# Shaping a nanobody against Elongin-B

The nanobody covers a patch of Elongin-B where strands and loops bring together nonpolar side chains, exposed backbone and acidic groups.

Target sequence: MDVFLMIRRKKLTIFTDAKDTTTVLELKKMIEGILKVPPASQMLFNKDSQLMEDETTLAEYGLTSATAKAQCPAPIGLALRKDNGEFEALDLTPYSSPPDLPDVMKSQETNGQEQMDQH

Starting nanobody: QVQLVESGGGSVQAGGSLRLSCAASGNVSSIGMVGWFRQAPGKEREGVAALLRKVGYTYYADSVKGRFTVSLDNAKNTVYLQMNSLKPEDTALYYCAASLIGYLRGILRESLYDYWGQGTQVTVSA

Predicted complex (target, then binder):
């Protein structure tokens, strides 16, 4: 079954599709093709900030065609290793920002898609 | 189940170093993260350093960053806490803890850890 993903790293957003039987390692290899970063330098985590393990399928993390739709892709966080071998600092706050708001505020803030930022 | 045994505690003068060990046994392949916690007399237990086992991500409390290093020896199923430039305020009972699930948020929150060692005392004299 097809699942649709929104992979976020700071301001970077990658939209892609996969299968619910795709492993996390296979997803890291797809990301390697885009970002030129090897899987060993990638860390993926779900909306609950749980580390996604290489040998586990997307379906085992609850990513299904019902929860990961083309019009509403499932978010997956990404962190990369720095040149010193340690992973970059994580800003976990945006993934859990409270929903708020009134339609009055929408025109100033809510775009449907995040973009890459300096961090 | 997972069992954890700390060792390496002791007394040292300020500016000194110690290395704590946390030997894990039982179902160790299921461990997602290991954390070090400490409790000084009269204080609440606090997270010090932690490691996500499957990827090697490490995180440190601000009070120890740059002085303490957590590491893993997979062959020995042992997690280490190297403590350098020790200060009297580092005096505490140090605990090793593990969870089967690796969490990035709250990696230093003791409530996310289900398995605990007995603790090893570290005393830093002025």
């Amino acid at each position: 079954m097809d699942v649709f993903l929104m992979i976020r790293r700071k301001k970077l957003t990658i939209f892609t599709d996969a299968k619910d039987t795709t492993t996390v390692l296979e997803l890291k290899k797809m990301i390697e093709g885009i970002l030129k970063v090897p899987p060993a330098s990638q860390m993926l985590f779900n909306k609950d900030s749980q580390l996604m393990e290489d040998e586990t399928t997307l379906a085992e993390y609850g990513l299904t065609s019902a929860t990961a739709k083309a019009q509403c892709p499932a978010p997956i966080g990404l962190a990369l290793r720095k040149d010193n071998g340690e992973f970059e600092a994580l800003d976990l706050t945006p993934y859990s920002s409270p929903p708020d708001l009134p339609d009055v505020m929408k025109s100033q803030e809510t775009n449907g898609q995040e973009q890459m930022d300096q961090h | 189940q997972v069992q954890l045994v700390e060792s390496g505690g002791g007394s040292v003068q300020a500016g000194g170093s110690l290395r704590l060990s946390c030997a894990a046994s039982g179902n160790v392949s299921s461990i997602g993260m290991v954390g070090w916690f400490r409790q000084a007399p009269g204080k609440e237990r606090e997270g010090v350093a932690a490691l996500l086992r499957k990827v090697g991500y490490t995180y440190y409390a601000d009070s120890v960053k740059g002085r303490f290093t957590v590491s893993l020896d997979n062959a020995k199923n042992t997690v280490y806490l190297q403590m350098n430039s020790l200060k009297p305020e580092d005096t505490a009972l140090y605990y090793c803890a593990a969870s089967l699930i690796g969490y990035l948020r709250g990696i230093l929150r003791e409530s996310l850890y289900d398995y605990w060692g007995q603790g090893t005392q570290v005393t830093v004299s002025a």

All structures and binding verdicts here are predictions from a modeled interface, not measurements. Numbering runs sequentially along each chain rather than by an antibody scheme, and residues belong to the binder unless marked as the target's. Each step mutates the reference, the best design so far.

## CDR3 and CDR2 on the target's loops

Step 1. Is Tyr103Ile + Leu104Gly beneficial, detrimental or neutral? In CDR3, Tyr103 rests against target Gln50, while Leu104 touches target Met43, Phe45 and Leu90 and shares a backbone hydrogen bond with target Ser49.

Result: Predicted to be detrimental, with no reliable pose. Glycine removes a nonpolar anchor and may loosen the loop, though Ile103 could contribute.

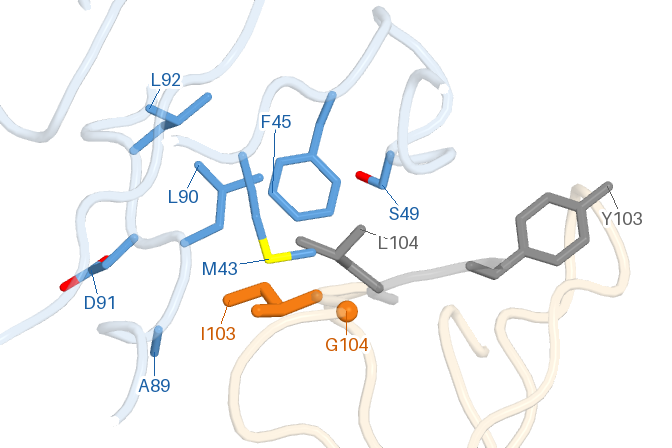
Leu104Gly + Tyr103Ile near target Met43, Phe45 and Leu90, with old side chains gray, new ones orange and target residues blue. Dashes in these pictures mark polar contacts in a single prediction; the discussion ignores those that don't recur across predictions.

Step 2. Does Lys54Ser + Arg105Leu weaken binding? Lys54 in CDR2 forms salt bridges with target Glu53 and Glu55, and Arg105 in CDR3 hydrogen-bonds to the backbone of target Leu92.

Result: No, predicted binding strengthens, and this becomes the reference. Ser54 hydrogen-bonds to target Glu53 and Leu105 lies against target Leu92. Exposed salt bridges compete with water, so losing them may cost little.

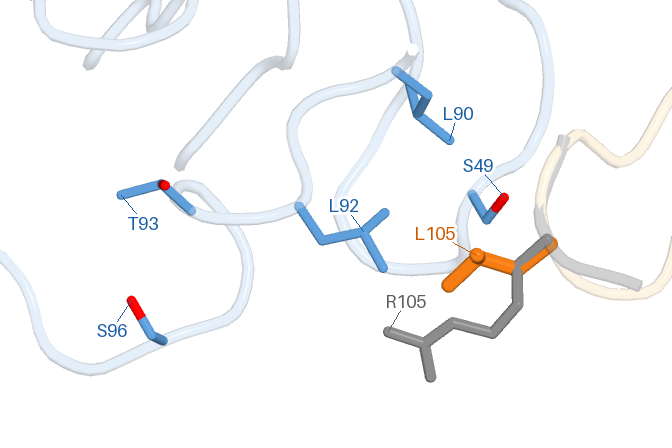
Arg105Leu near target Ser49, Leu90 and Leu92.

Step 3. Does Tyr57Phe + Gly102Ala damage the interface? Tyr57 in CDR2 touches target Met43 and Phe87, and Gly102 in CDR3 bonds backbone to backbone with target Leu51.

Result: Yes, modeled binding suffers greatly, and the pose is uncertain. Phenylalanine keeps the ring, so the likelier cause is alanine's methyl group disturbing the close backbone pairing.

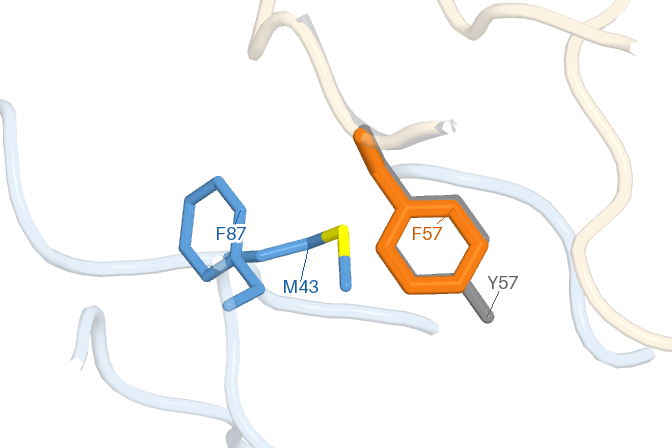
Tyr57Phe laid onto the reference pose beside target Met43 and Phe87.

Step 4. How does Ile101Pro + Gly102Ala + Tyr103Asp + Leu105Arg rank? Ile101 and Tyr103 touch target Gln50, Gly102 pairs with target Leu51, and Leu105 meets target Leu92.

Result: Far below the reference in predicted binding, without a dependable pose. Adding proline and removing glycine may distort CDR3.

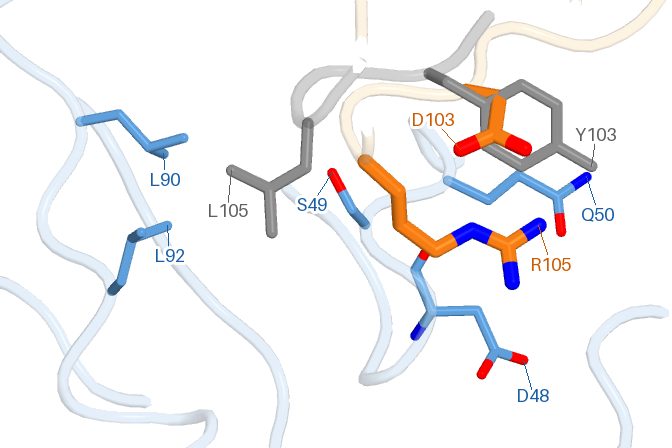
Leu105Arg + Tyr103Asp laid onto the reference pose near target Asp48, Gln50 and Leu92.

## The acidic edge and the nonpolar patch

Step 5. Which label fits Gly32Arg + Arg53Lys + Tyr57Phe + Ser99Gly: beneficial, detrimental or neutral? Tyr57 touches target Met43 and Phe87. Gly32 (CDR1), Arg53 (CDR2) and Ser99 (CDR3) make no lasting contact.

Result: Beneficial in the model, and all four carry forward. Arg32 lies against target Glu53 and forms a salt bridge with target Glu55, Phe57 keeps both partners, and Lys53 and Gly99 gain none. The new charge pairing is a plausible cause, although it is not isolated.

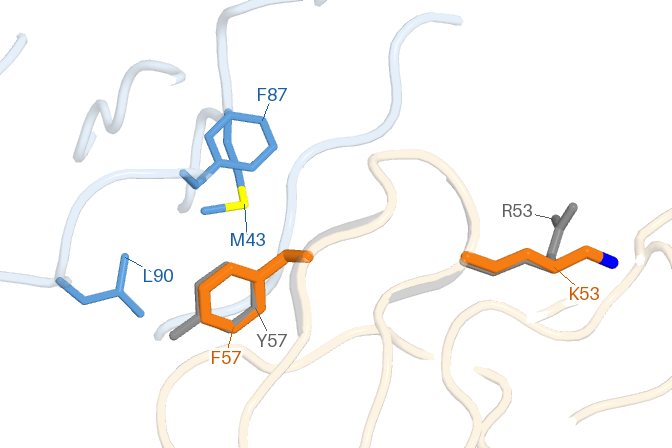
Tyr57Phe + Arg53Lys with target Met43, Phe87 and Leu90.

Step 6. Does Ser54Glu + Leu104Lys weaken binding? Ser54 bonds to target Glu53. Leu104 sits among target Met43, Phe45, Leu51 and Leu90 and pairs with target Ser49.

Result: Yes, predicted binding falls sharply, and no clear pose emerges. Glu54 probably repels the acidic edge, while Lys104 would bury a charge among nonpolar groups.

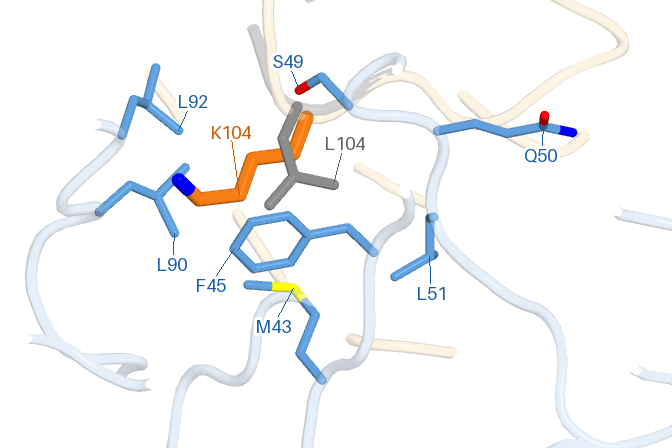
Leu104Lys laid onto the reference pose among target Met43, Phe45, Leu51 and Leu90.

Step 7. Would Val55Phe + Tyr103Asn harm the interface? Val55 in CDR2 touches target Met43, Leu51 and Phe87, and its backbone bonds to target Arg81. Tyr103 meets target Gln50.

Result: Yes, binding is expected to suffer badly, with the placement unresolved. A ring may be too large for valine's niche, though the two effects are not separated.

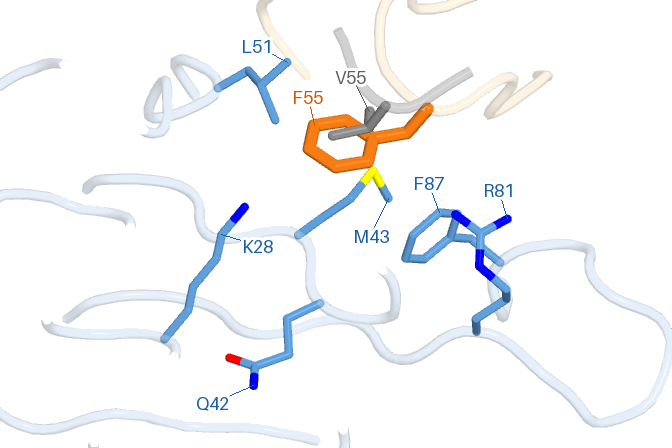
Val55Phe near target Met43, Leu51, Arg81 and Phe87.

Step 8. Where does Ser54Arg + Phe57Met + Gly102His + Tyr103Gln rank? Ser54 bonds to target Glu53 and Gly102 to target Leu51. Phe57 touches target Met43 and Phe87, and Tyr103 target Gln50.

Result: Far below the reference in the prediction, with no trustworthy pose. Histidine may obstruct the backbone pairing, and losing the ring at 57 could add to the cost.

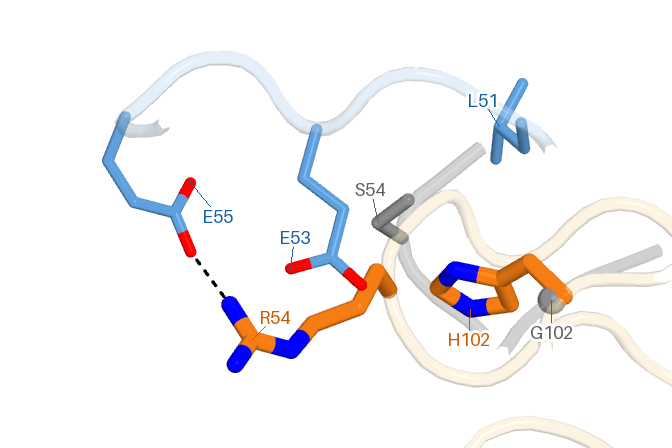
Gly102His + Ser54Arg near target Leu51, Glu53 and Glu55.

Step 9. Is Val55Ala + Gly102Tyr + Leu104Pro + Leu105Phe beneficial, detrimental or neutral? Val55 and Leu104 cover the nonpolar patch around target Met43, Gly102 and Leu104 bond to the target backbone, and Leu105 touches target Ser49 and Leu92.

Result: Predicted to be strongly detrimental, leaving no settled pose. Proline lacks a backbone NH and tyrosine is much larger than glycine, so both backbone bonds may fail.

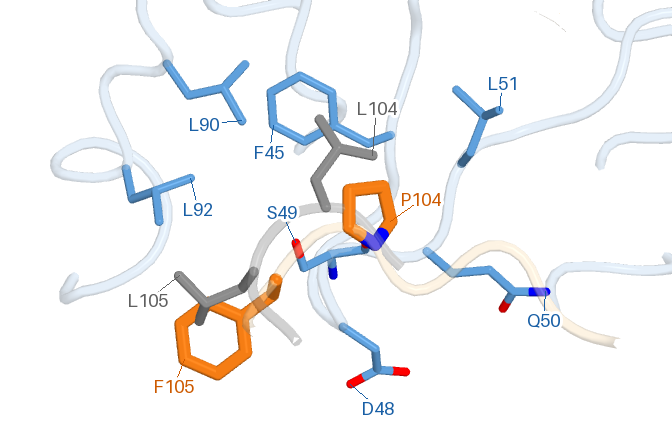
Leu104Pro + Leu105Phe laid onto the reference pose near target Phe45, Ser49 and Leu92.

## Around target Ser49 and Phe45

Step 10. Does Leu52Phe + Tyr103Asn weaken binding? Leu52 in CDR2 touches target Leu51, and Tyr103 touches target Gln50.

Result: No, computed binding improves, and this becomes the reference. Phe52 spans target Met43, Phe45 and Leu51, while Asn103 meets target Ser49 and bonds to the backbone of target Asp48. Val55 and Leu104 release target Leu51, and Leu104 trades target Met43 for target Leu92. The ring seems to take over part of the patch while asparagine suits the polar loop. Asn103's presence here also points to Phe55 as the problem in step 7.

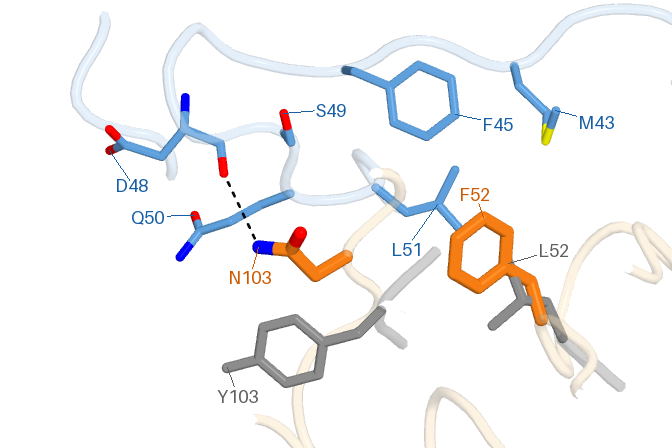
Tyr103Asn + Leu52Phe near target Met43, Phe45, Asp48 and Ser49.

Step 11. Does Phe57Tyr + Leu105Lys damage the interface? Phe57 now touches target Met43, Phe87 and Leu90, and Leu105 touches target Ser49.

Result: No, modeled binding benefits, and both mutations are kept. The pose shifts, with Tyr57 against target Met43 and Phe87 and Lys105 against target Ser49. These contacts do not explain the gain.

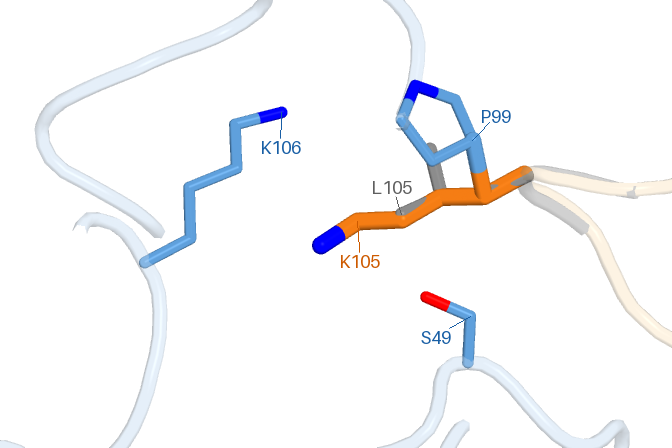
Leu105Lys near target Ser49, Pro99 and Lys106, with the old binder laid onto the new pose.

## Around target Met43 and Phe87

Step 12. How does Ser54Gly + Tyr57Asn compare with the reference? Ser54 bonds to target Glu53, and Tyr57 rests on target Met43 and Phe87.

Result: Far below it in predicted binding. Asn57 keeps both neighbors in a shifted pose, but Gly54 makes no stable contact. Phe52 loses target Met43 and Val55 loses target Arg81 and Phe87, although Arg32 gains a salt bridge to target Glu53. The smaller side chains probably seat CDR2 less well.

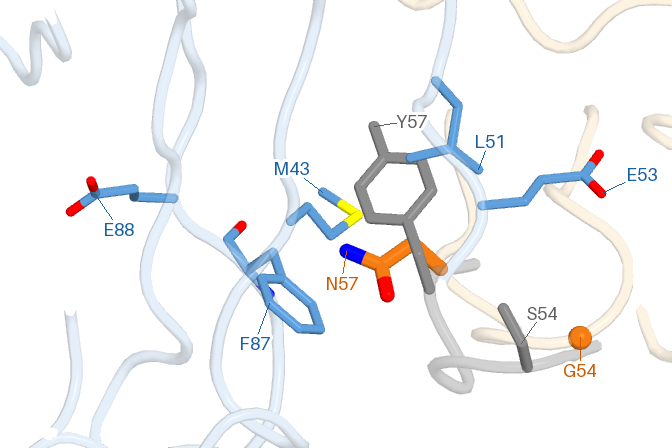
Tyr57Asn + Ser54Gly near target Met43, Glu53 and Phe87.

Step 13. Is Ser54Met + Tyr57Val + Gly102Met + Lys105Trp beneficial, detrimental or neutral? Ser54 and Gly102 bond to target Glu53 and Leu51, respectively. Tyr57 touches target Met43 and Phe87, and Lys105 target Ser49.

Result: Severely detrimental in the model, which cannot place the binder reliably. Bulk at 102 is again a suspect, alongside the lost serine hydroxyl and tyrosine ring.

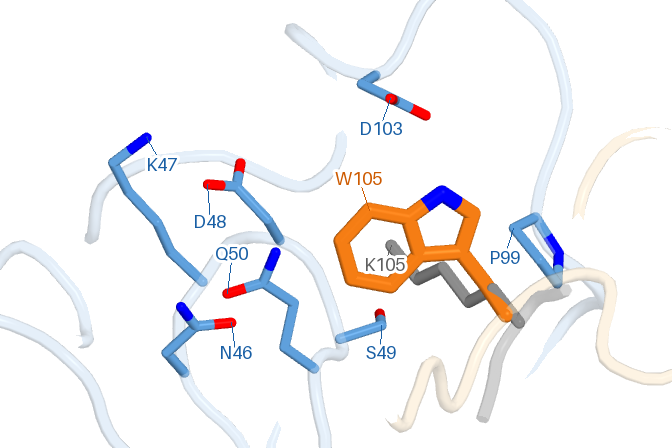
Lys105Trp laid onto the reference pose near target Asp48, Ser49 and Pro99.

Step 14. Does Tyr57Trp + Leu104Pro weaken binding? Tyr57 meets target Met43 and Phe87. Leu104 touches target Phe45 and Leu90 and pairs with target Ser49.

Result: Yes, predicted binding drops steeply, with no convincing pose. Proline probably disrupts the backbone pairing, and tryptophan may contribute.

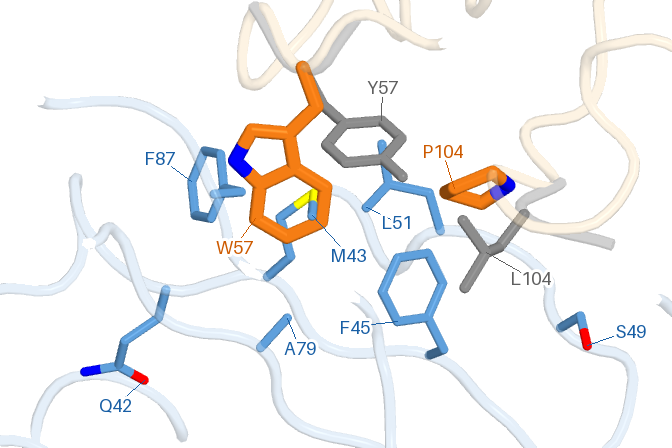
Leu104Pro + Tyr57Trp laid onto the reference pose near target Phe45, Ser49 and Phe87.

Step 15. Would Val55Tyr + Asn103Asp harm the interface? Val55 touches target Met43 and Phe87 and bonds to target Arg81. Asn103 contacts target Asp48 and Ser49.

Result: Yes, computed binding suffers heavily. Tyr55 bonds to target Lys28 instead of Arg81 and touches target Met43, Leu51 and Phe87, while Asp103 bonds to target Ser49. Target Glu53 gains a salt bridge from Arg32 but loses its bond to Ser54. Despite the new contacts, the ring may displace CDR2, and aspartate may be unwelcome near target Asp48.

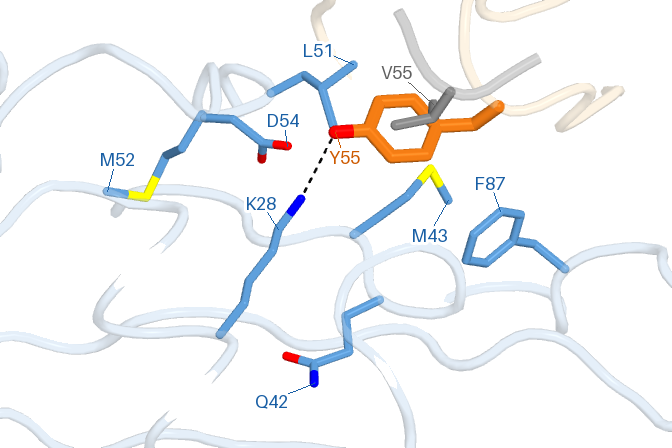
Val55Tyr near target Lys28, Met43, Leu51 and Phe87.

Step 16. Where does Tyr57Trp + Arg109Lys rank? Tyr57 touches target Met43 and Phe87, while Arg109 in CDR3 has no consistent partner.

Result: Far below the reference in predicted binding. Trp57 keeps both neighbors and Lys109 gains none, but Val55 loses its backbone bond to target Arg81. The larger ring is the likelier cause, perhaps by nudging CDR2.

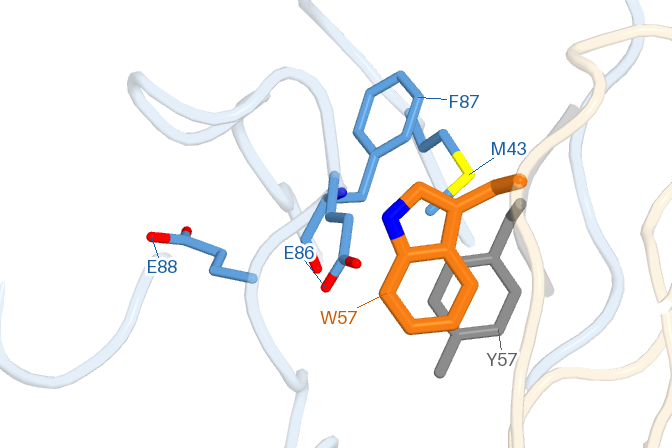
Tyr57Trp near target Met43, Glu86, Phe87 and Glu88.

## The whole interface

The best design comes from step 11 and is predicted to bind far better than the start. It carries Gly32Arg + Leu52Phe + Arg53Lys + Lys54Ser + Ser99Gly + Tyr103Asn + Arg105Lys.

Final nanobody: QVQLVESGGGSVQAGGSLRLSCAASGNVSSIRMVGWFRQAPGKEREGVAALFKSVGYTYYADSVKGRFTVSLDNAKNTVYLQMNSLKPEDTALYYCAAGLIGNLKGILRESLYDYWGQGTQVTVSA

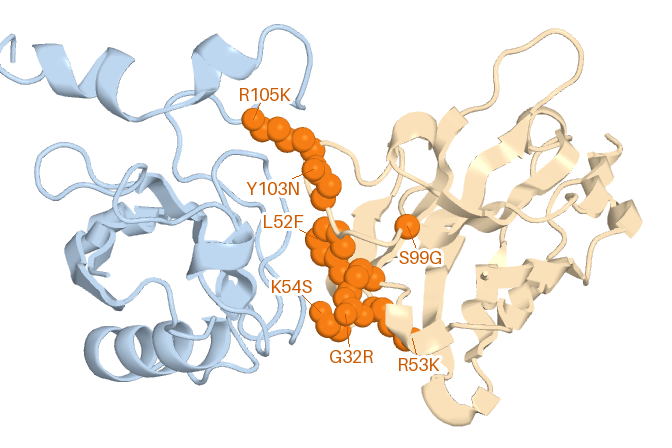
The final complex, with the target pale blue, the binder pale orange and side chains that differ from the start as orange spheres.

The predictions favor a binder that covers the target's nonpolar patch with closely fitting side chains: phenylalanine at 52, compact valine at 55, tyrosine or phenylalanine at 57, and leucine at 104. Gly102 and Leu104 also pair with the backbone of target Leu51 and Ser49. Around this core, they favor Arg32 and a small polar Ser54 facing target Glu53 and Glu55, and neutral Asn103 beside target Asp48. Position 105 accepts either leucine or lysine.

Since mutations come in groups, individual effects remain inferences. The predictions argue against replacing Gly102, putting glycine, proline or lysine at 104, placing rings at 55, using tryptophan or nonaromatic residues at 57, and adding acids at 54 or 103.